Interviewer: The target is the KTSC domain-containing protein from Fructobacillus fructosus.

Target sequence: MEWISMFSSNIDAAAFDDNDHSLYIRFKSGSVYQYPNTDKQIYHGLLNAGSKGSYHAAFIKNRTYIKIS

Starting nanobody, numbered sequentially: QVQLVETGGGLVQAGGSLRLSCVASGGTFRINNEGWFRQAPGKERDFVAGINVIGGKTYYQDSVKGRFTISRDNAKNTVYLQMNSLKPEDTAVYYCKAIARYLRDPNNNIDVWGRGTLVTVSS

This is the structural model for those sequences.
């Protein structure tokens, strides 16, 4: 699983684990969230979004999650 | 099974307008988030617009702000994308996307995609 850094006011990096089908987001605060059972196209959409905060609010924030840290 | 069906695509001249519709059906489910993506030839699927169903807050990719408007008719389980001032670079297959939960399984999100509708904007 590879972490990809992002230009965002709030998100530091994201990763996708093909083995567990989870999206992982690390915020600039240091918090890390796991979003299980997430379509990989959601991860690719985040990487390609011009406004990553808007994308996150639209398709990621309200998903079932596990706060890892 | 939750299904999404897009309609309203077609050929339009630059500067023109189209309205896309996406109807959700199939089973007993609740949609939490809905929106639109697009995929141009040779490109990855890109975010266009999104809406939180509860509260109605909307989100847009910067390149479409002021030209595209997302809205939802909750009674019809239908999301719309009004596309104005269309440009050739808006040419793509537009996909509806929903994040849903079956009422009997409220802890599991379901990612659902539509089949897509082609929008071609000619110069």
């Amino acid at each position: 699983m590879e972490w990809i850094s992002m230009f965002s006011s709030n998100i530091d990096a994201a990763a996708f684990d093909d083995n567990d089908h989870s999206l992982y987001i690390r915020f600039k605060s240091g918090s890390v969230y796991q979003y299980p059972n997430t379509d990989k196209q959601i991860y690719h959409g985040l990487l390609n979004a011009g406004s990553k905060g808007s994308y996150h609010a639209a398709f990621i924030k309200n998903r079932t999650y596990i706060k890892i840290s | 099974q939750v299904q999404l069906v897009e309609t309203g695509g077609g050929l339009v001249q630059a500067g023109g307008s189209l309205r896309l519709s996406c109807v959700a059906s199939g089973g007993t489910f609740r949609i939490n988030n809905e929106g639109w993506f697009r995929q141009a030839p040779g490109k990855e699927r890109d975010f266009v617009a999104g809406i939180n169903v509860i509260g109605g807050k909307t989100y847009y990719q910067d390149s479409v702000k002021g030209r595209f408007t997302i809205s939802r008719d909750n009674a019809k389980n239908t999301v719309y994308l009004q596309m104005n001032s269309l440009k050739p670079e808006d040419t793509a297959v537009y996909y509806c996307k929903a994040i849903a939960r079956y009422l009997r399984d409220p802890n599991n999100n379901i990612d659902v995609w539509g089949r897509g509708t082609l929008v071609t904007v000619s110069s």

Designer: Every structure and effect here is computed, and none is confirmed by experiment.

Interviewer: What does N to Q at position 109 of the nanobody do?

Designer: It is predicted to boost binding, and this design becomes the parent. The start has no reliable placement on the target. Now Q109, in CDR3, rests against target R63 and hydrogen bonds to the backbone of T64. The longer amide may reach partners that asparagine cannot.

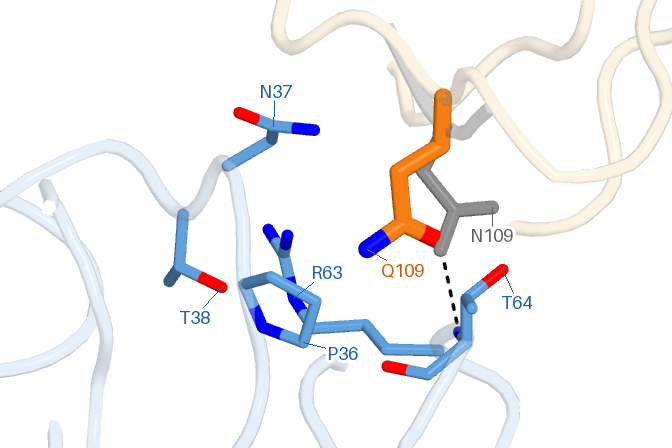
N to Q at position 109 near target R63 and T64, with the old side chain gray, the new one orange and target residues blue. Only one of the repeated predictions is pictured each time, with dashes for its possible hydrogen bonds; the text follows the consensus of the predictions, so the two can differ.

Interviewer: And Y to L at position 59, in CDR2?

Designer: That is predicted to be strongly deleterious, so the parent stays. Binder Y59 lies against target S54, A57 and A58, while leucine leaves the complex without a trustworthy pose. Its shape may suit that helical patch poorly.

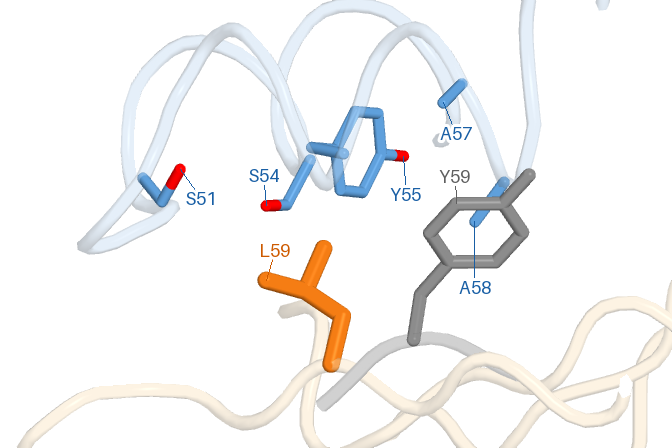
Y to L at position 59, beside target S54, A57 and A58.

Interviewer: How about Y to H at position 59 with D to N at position 111?

Designer: The pair is predicted to diminish binding sharply and is dropped. Besides replacing the tyrosine, it neutralizes D111 in CDR3, which forms a salt bridge with target R63 and hydrogen bonds to the backbone of D39. No dependable pose remains, and either swap could be responsible.

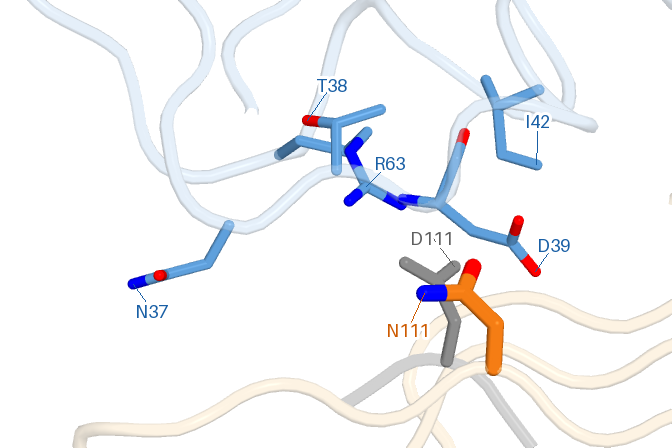
D to N at position 111, near target D39 and R63.

Interviewer: What about N to Y at position 33, in CDR1?

Designer: It is predicted to be highly deleterious, and the parent keeps N33. That small amide hydrogen bonds to the backbone of target A58. With tyrosine the placement becomes uncertain, perhaps because the ring cannot substitute at such close range.

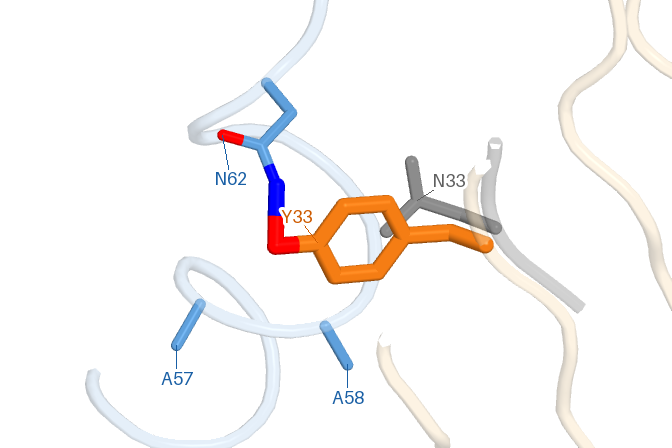
N to Y at position 33, near target A57, A58 and N62.

Interviewer: And K to R at position 97, in CDR3?

Designer: The swap is predicted to diminish binding greatly and is discarded. Binder K97 pairs with target D39 and lies against I42 and F59. Arginine keeps the charge but yields no reliable pose, so its broad, flat tip may fit badly.

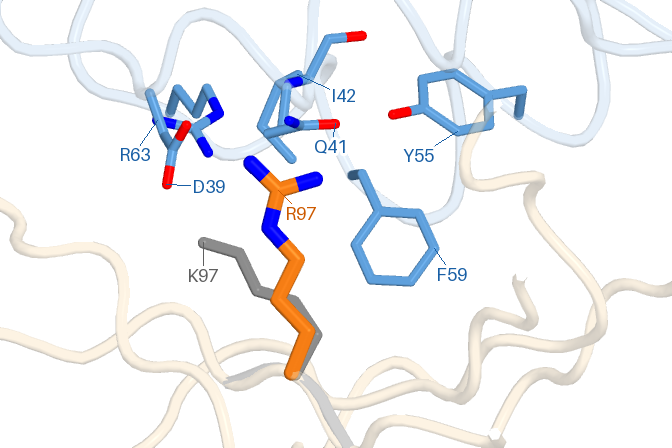
K to R at position 97, overlaid on the parent's pose near target D39, I42 and F59.

Interviewer: Suppose N to Y at position 33 comes with G to T at position 35?

Designer: Together they are predicted to be severely deleterious, and neither is kept. Binder G35 only grazes target F59, and the variant has no settled placement. Tyrosine alone already has that effect, so threonine's contribution is unknown.

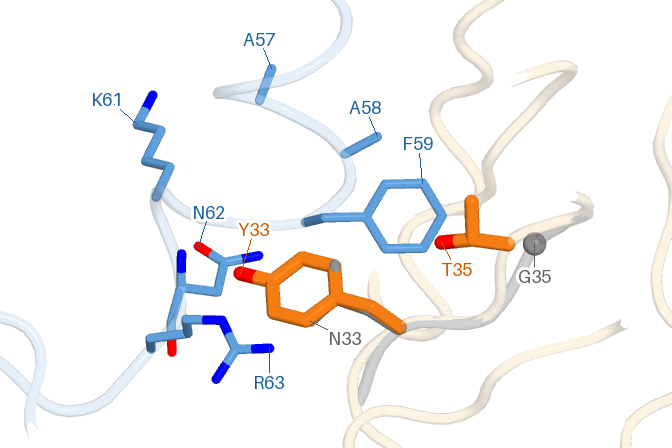
N to Y at position 33 and G to T at position 35, overlaid on the parent's pose near target A58 and F59.

Interviewer: What happens with N to M at position 32 and I to L at position 99?

Designer: This design is predicted to be beneficial and becomes the parent. In CDR1, N32 has no consistent partner, whereas M32 hydrogen bonds through its backbone to target N62. In CDR3, I99 touches target F59 and R63, and L99 keeps only R63.

Elsewhere, binder N52 gains a hydrogen bond to target N62. Binder K97 loses its salt bridge and its contact with target F59, and binder R101 loses a hydrogen bond to target T64. The interface seems to shift toward N62, but neither swap can be credited alone.

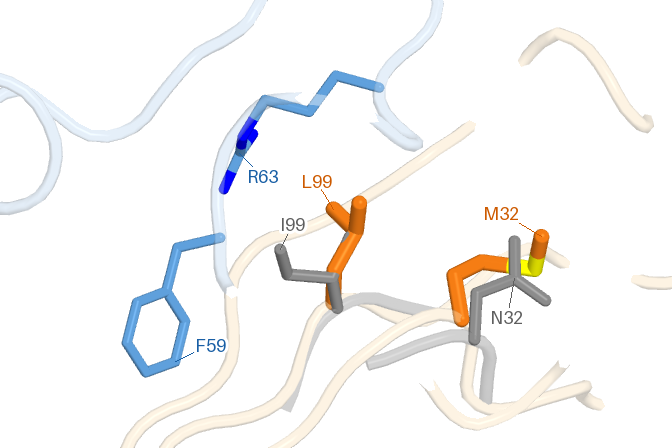
I to L at position 99 and N to M at position 32, with target F59 and R63.

Interviewer: And G to T at position 50 plus N to Y at position 52, both in CDR2?

Designer: They are predicted to diminish binding steeply, so the parent stands. Binder G50 brushes target A58 and F59, and N52 supplies that new hydrogen bond. The variant has no credible pose, and added bulk at either position could be why.

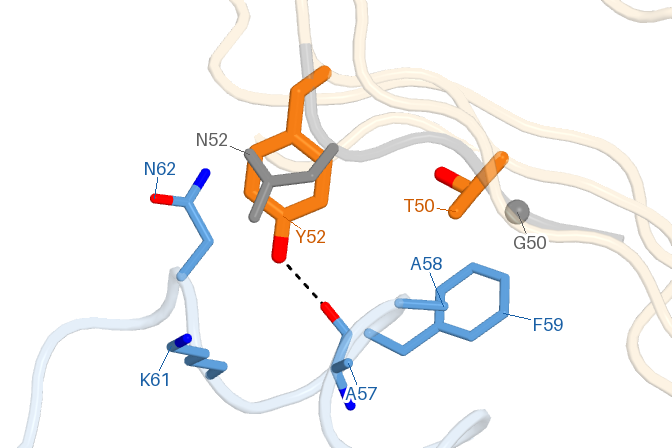
N to Y at position 52 and G to T at position 50, near target A58, F59 and N62.

Interviewer: What does Y to V at position 59 do?

Designer: It is predicted to boost binding greatly, giving a new parent. Tyrosine meets target S54, A57 and A58, while valine nestles against S54, Y55, A58 and F59. Binder N33 now hydrogen bonds to the backbone of target F59, and binder M32 packs against target N62. In the framework, F37 moves from target Y55 to Q41, and E44 loses its hydrogen bond to target N48.

Compact, branched valine may let the helix sit closer. Leucine fares badly in an earlier parent, so being hydrophobic is probably not enough.

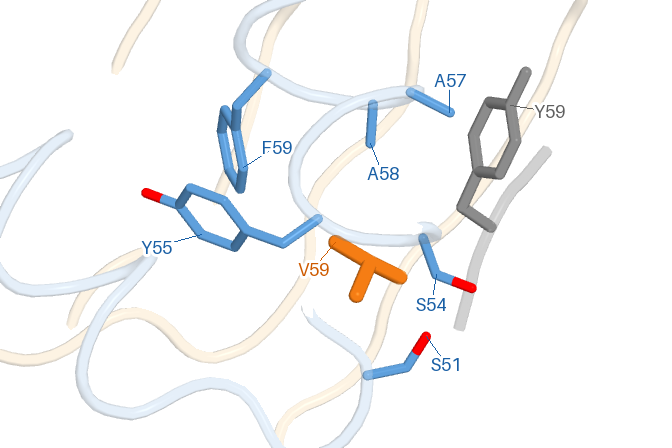
Y to V at position 59, among target S54, Y55, A58 and F59.

Interviewer: And I to L at position 51, in CDR2?

Designer: That is predicted to be neutral, and I51 stays. Both residues only skim target A58, so the interface probably has little way to tell them apart.

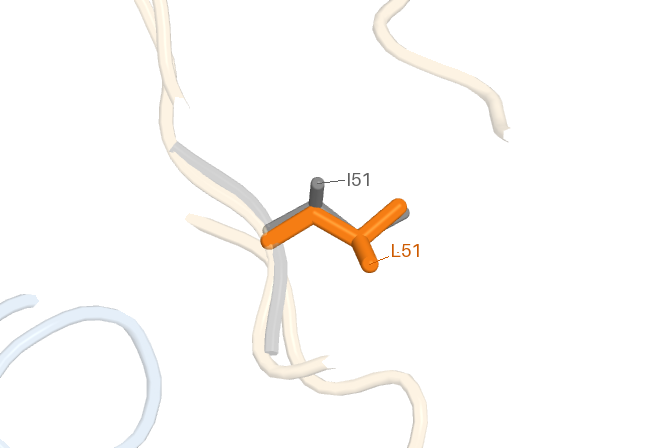
I to L at position 51, with no target residue near enough to draw.

Interviewer: How about N to M at position 33 with V to Y at position 59?

Designer: This combination is predicted to be strongly deleterious and is set aside. Binder M33 holds no steady contact, where N33 bonds to and packs against target F59. Tyrosine returns to its old partners, and binder M32 lets go of target N62. Binder E34 and K97 pick up target F59, apparently without compensating. Undoing the valine likely explains some of the loss, leaving methionine's share unclear.

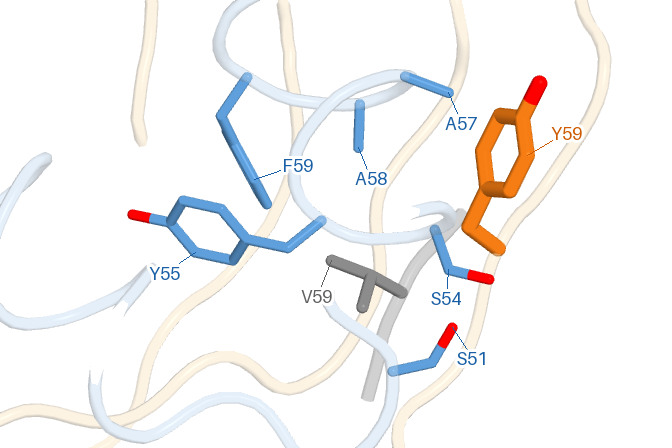
V to Y at position 59, beside target S54, Y55, A57 and A58.

Interviewer: What about N to F at position 52?

Designer: It is predicted to diminish binding substantially, so N52 remains. The amide hydrogen bonds to target N62 and the backbone of A57. Phenylalanine leans on target A58 and N62 but can make neither bond, and binder M32 loses its backbone bond too. This spot appears to need a polar side chain.

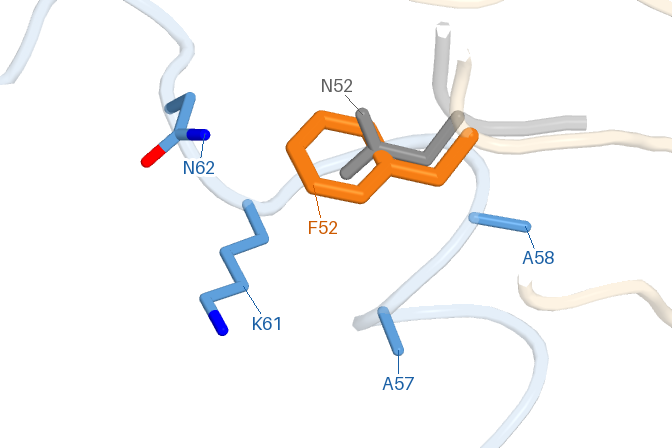
N to F at position 52, near target A57, A58 and N62.

Interviewer: And K to I at position 97?

Designer: The swap is predicted to be neutral, and the parent keeps lysine. Both residues touch target I42. Lysine now sits near the similarly charged target R63, yet removing its charge brings no clear gain. With arginine's earlier result, this suggests shape matters more than charge here.

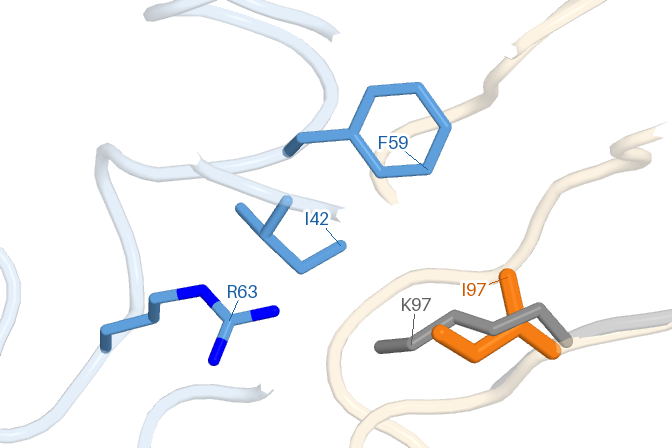
K to I at position 97, near target I42, F59 and R63.

Interviewer: What does N to W at position 33 do?

Designer: Tryptophan is predicted to be highly deleterious and is not adopted. The close contact between binder N33 and target F59 gives way to an uncertain pose, plausibly because the large ring lacks room.

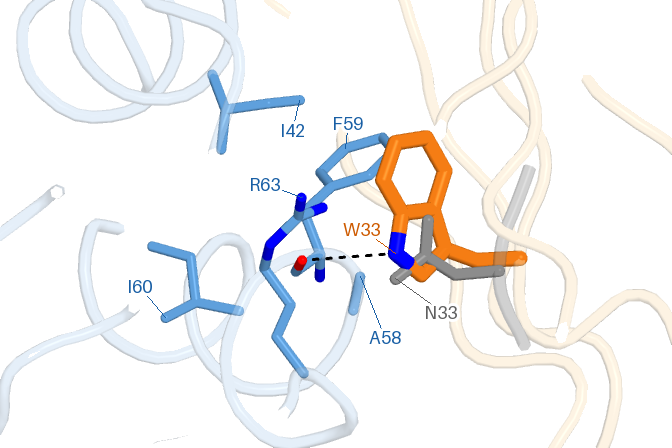
N to W at position 33, near target A58, F59 and I60.

Interviewer: And N to Y at position 33 in this parent?

Designer: Again it is predicted to diminish binding sharply, and N33 stays. This time Y33 lies against target A58, F59 and N62 and hydrogen bonds to the backbones of K61 and N62, while binder K97 regains its salt bridge. But the bond to target F59's backbone disappears, as does binder M32's bond to target N62. Framework D46 and F47 also lose packing against target N48 and G45, respectively. The ring seems to win local contacts at the expense of the wider fit.

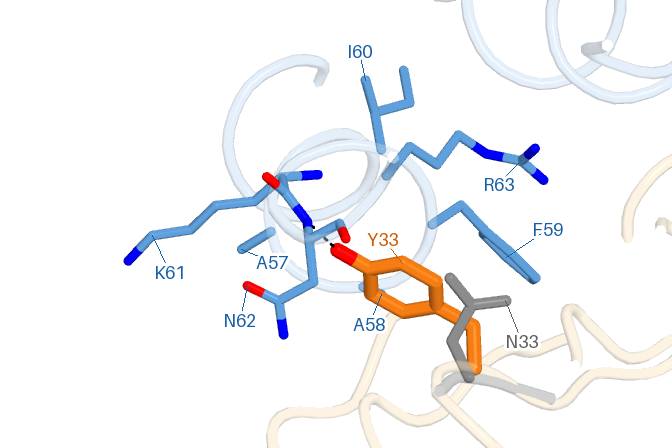
N to Y at position 33, among target A58, F59, K61 and N62.

Interviewer: What about G to R at position 50?

Designer: That is predicted to be severely deleterious, so glycine is retained. It lightly touches target A58 and F59, and arginine leaves no reliable pose. Glycine's value may be the space it leaves.

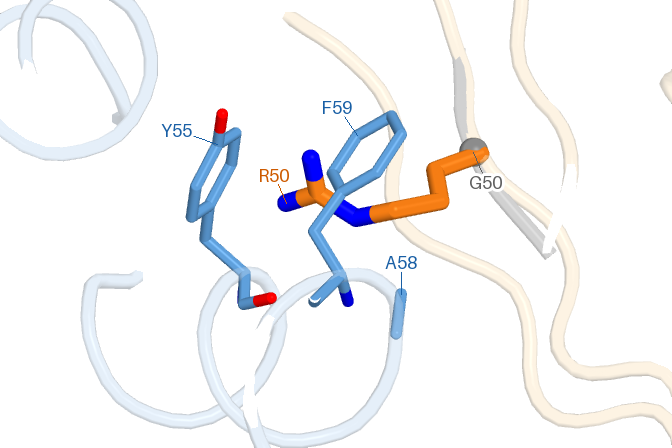
G to R at position 50, overlaid on the parent's pose near target Y55, A58 and F59.

Interviewer: And D to K at position 111?

Designer: The reversal is predicted to diminish binding greatly and is discarded. Binder D111 contacts target D39 and forms the salt bridge with R63, whereas K111 gives no dependable placement. Lysine would set a positive charge beside that arginine, a likely cause.

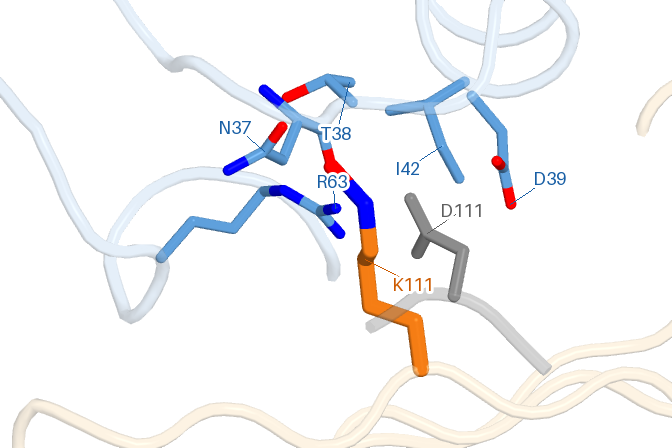
D to K at position 111, near target D39 and R63.

Interviewer: Which design comes out best, and what does this target want?

Designer: The best carries M32, V59, L99 and Q109. It has a confidently modelled interface and is predicted to bind far better than the start.

Final sequence: QVQLVETGGGLVQAGGSLRLSCVASGGTFRIMNEGWFRQAPGKERDFVAGINVIGGKTVYQDSVKGRFTISRDNAKNTVYLQMNSLKPEDTAVYYCKALARYLRDPNNQIDVWGRGTLVTVSS

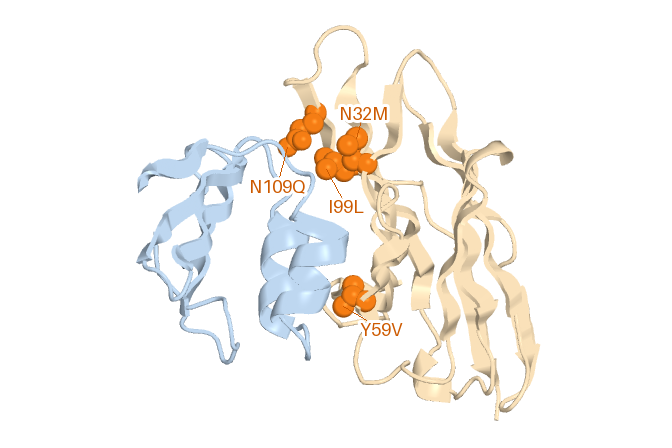
The final complex, with the target pale blue, the binder pale orange and changed side chains as orange spheres.

The predictions favor compact side chains along the target's S54 to N62 stretch: valine at binder position 59, glycine at 50, and hydrogen-bonding asparagines at 33 and 52. Around target R63 and T64, they favor acidic D111 and the long amide of Q109, with M32 and L99 supported only as a pair. Framework F37, D46, F47 and W113 complete the modelled interface, though none is varied.

Binder position 51 tolerates leucine, and 97 tolerates isoleucine. The predictions argue against aromatic rings at 33 and 52, leucine at 59, arginine at 50 or 97, and a positive charge at 111.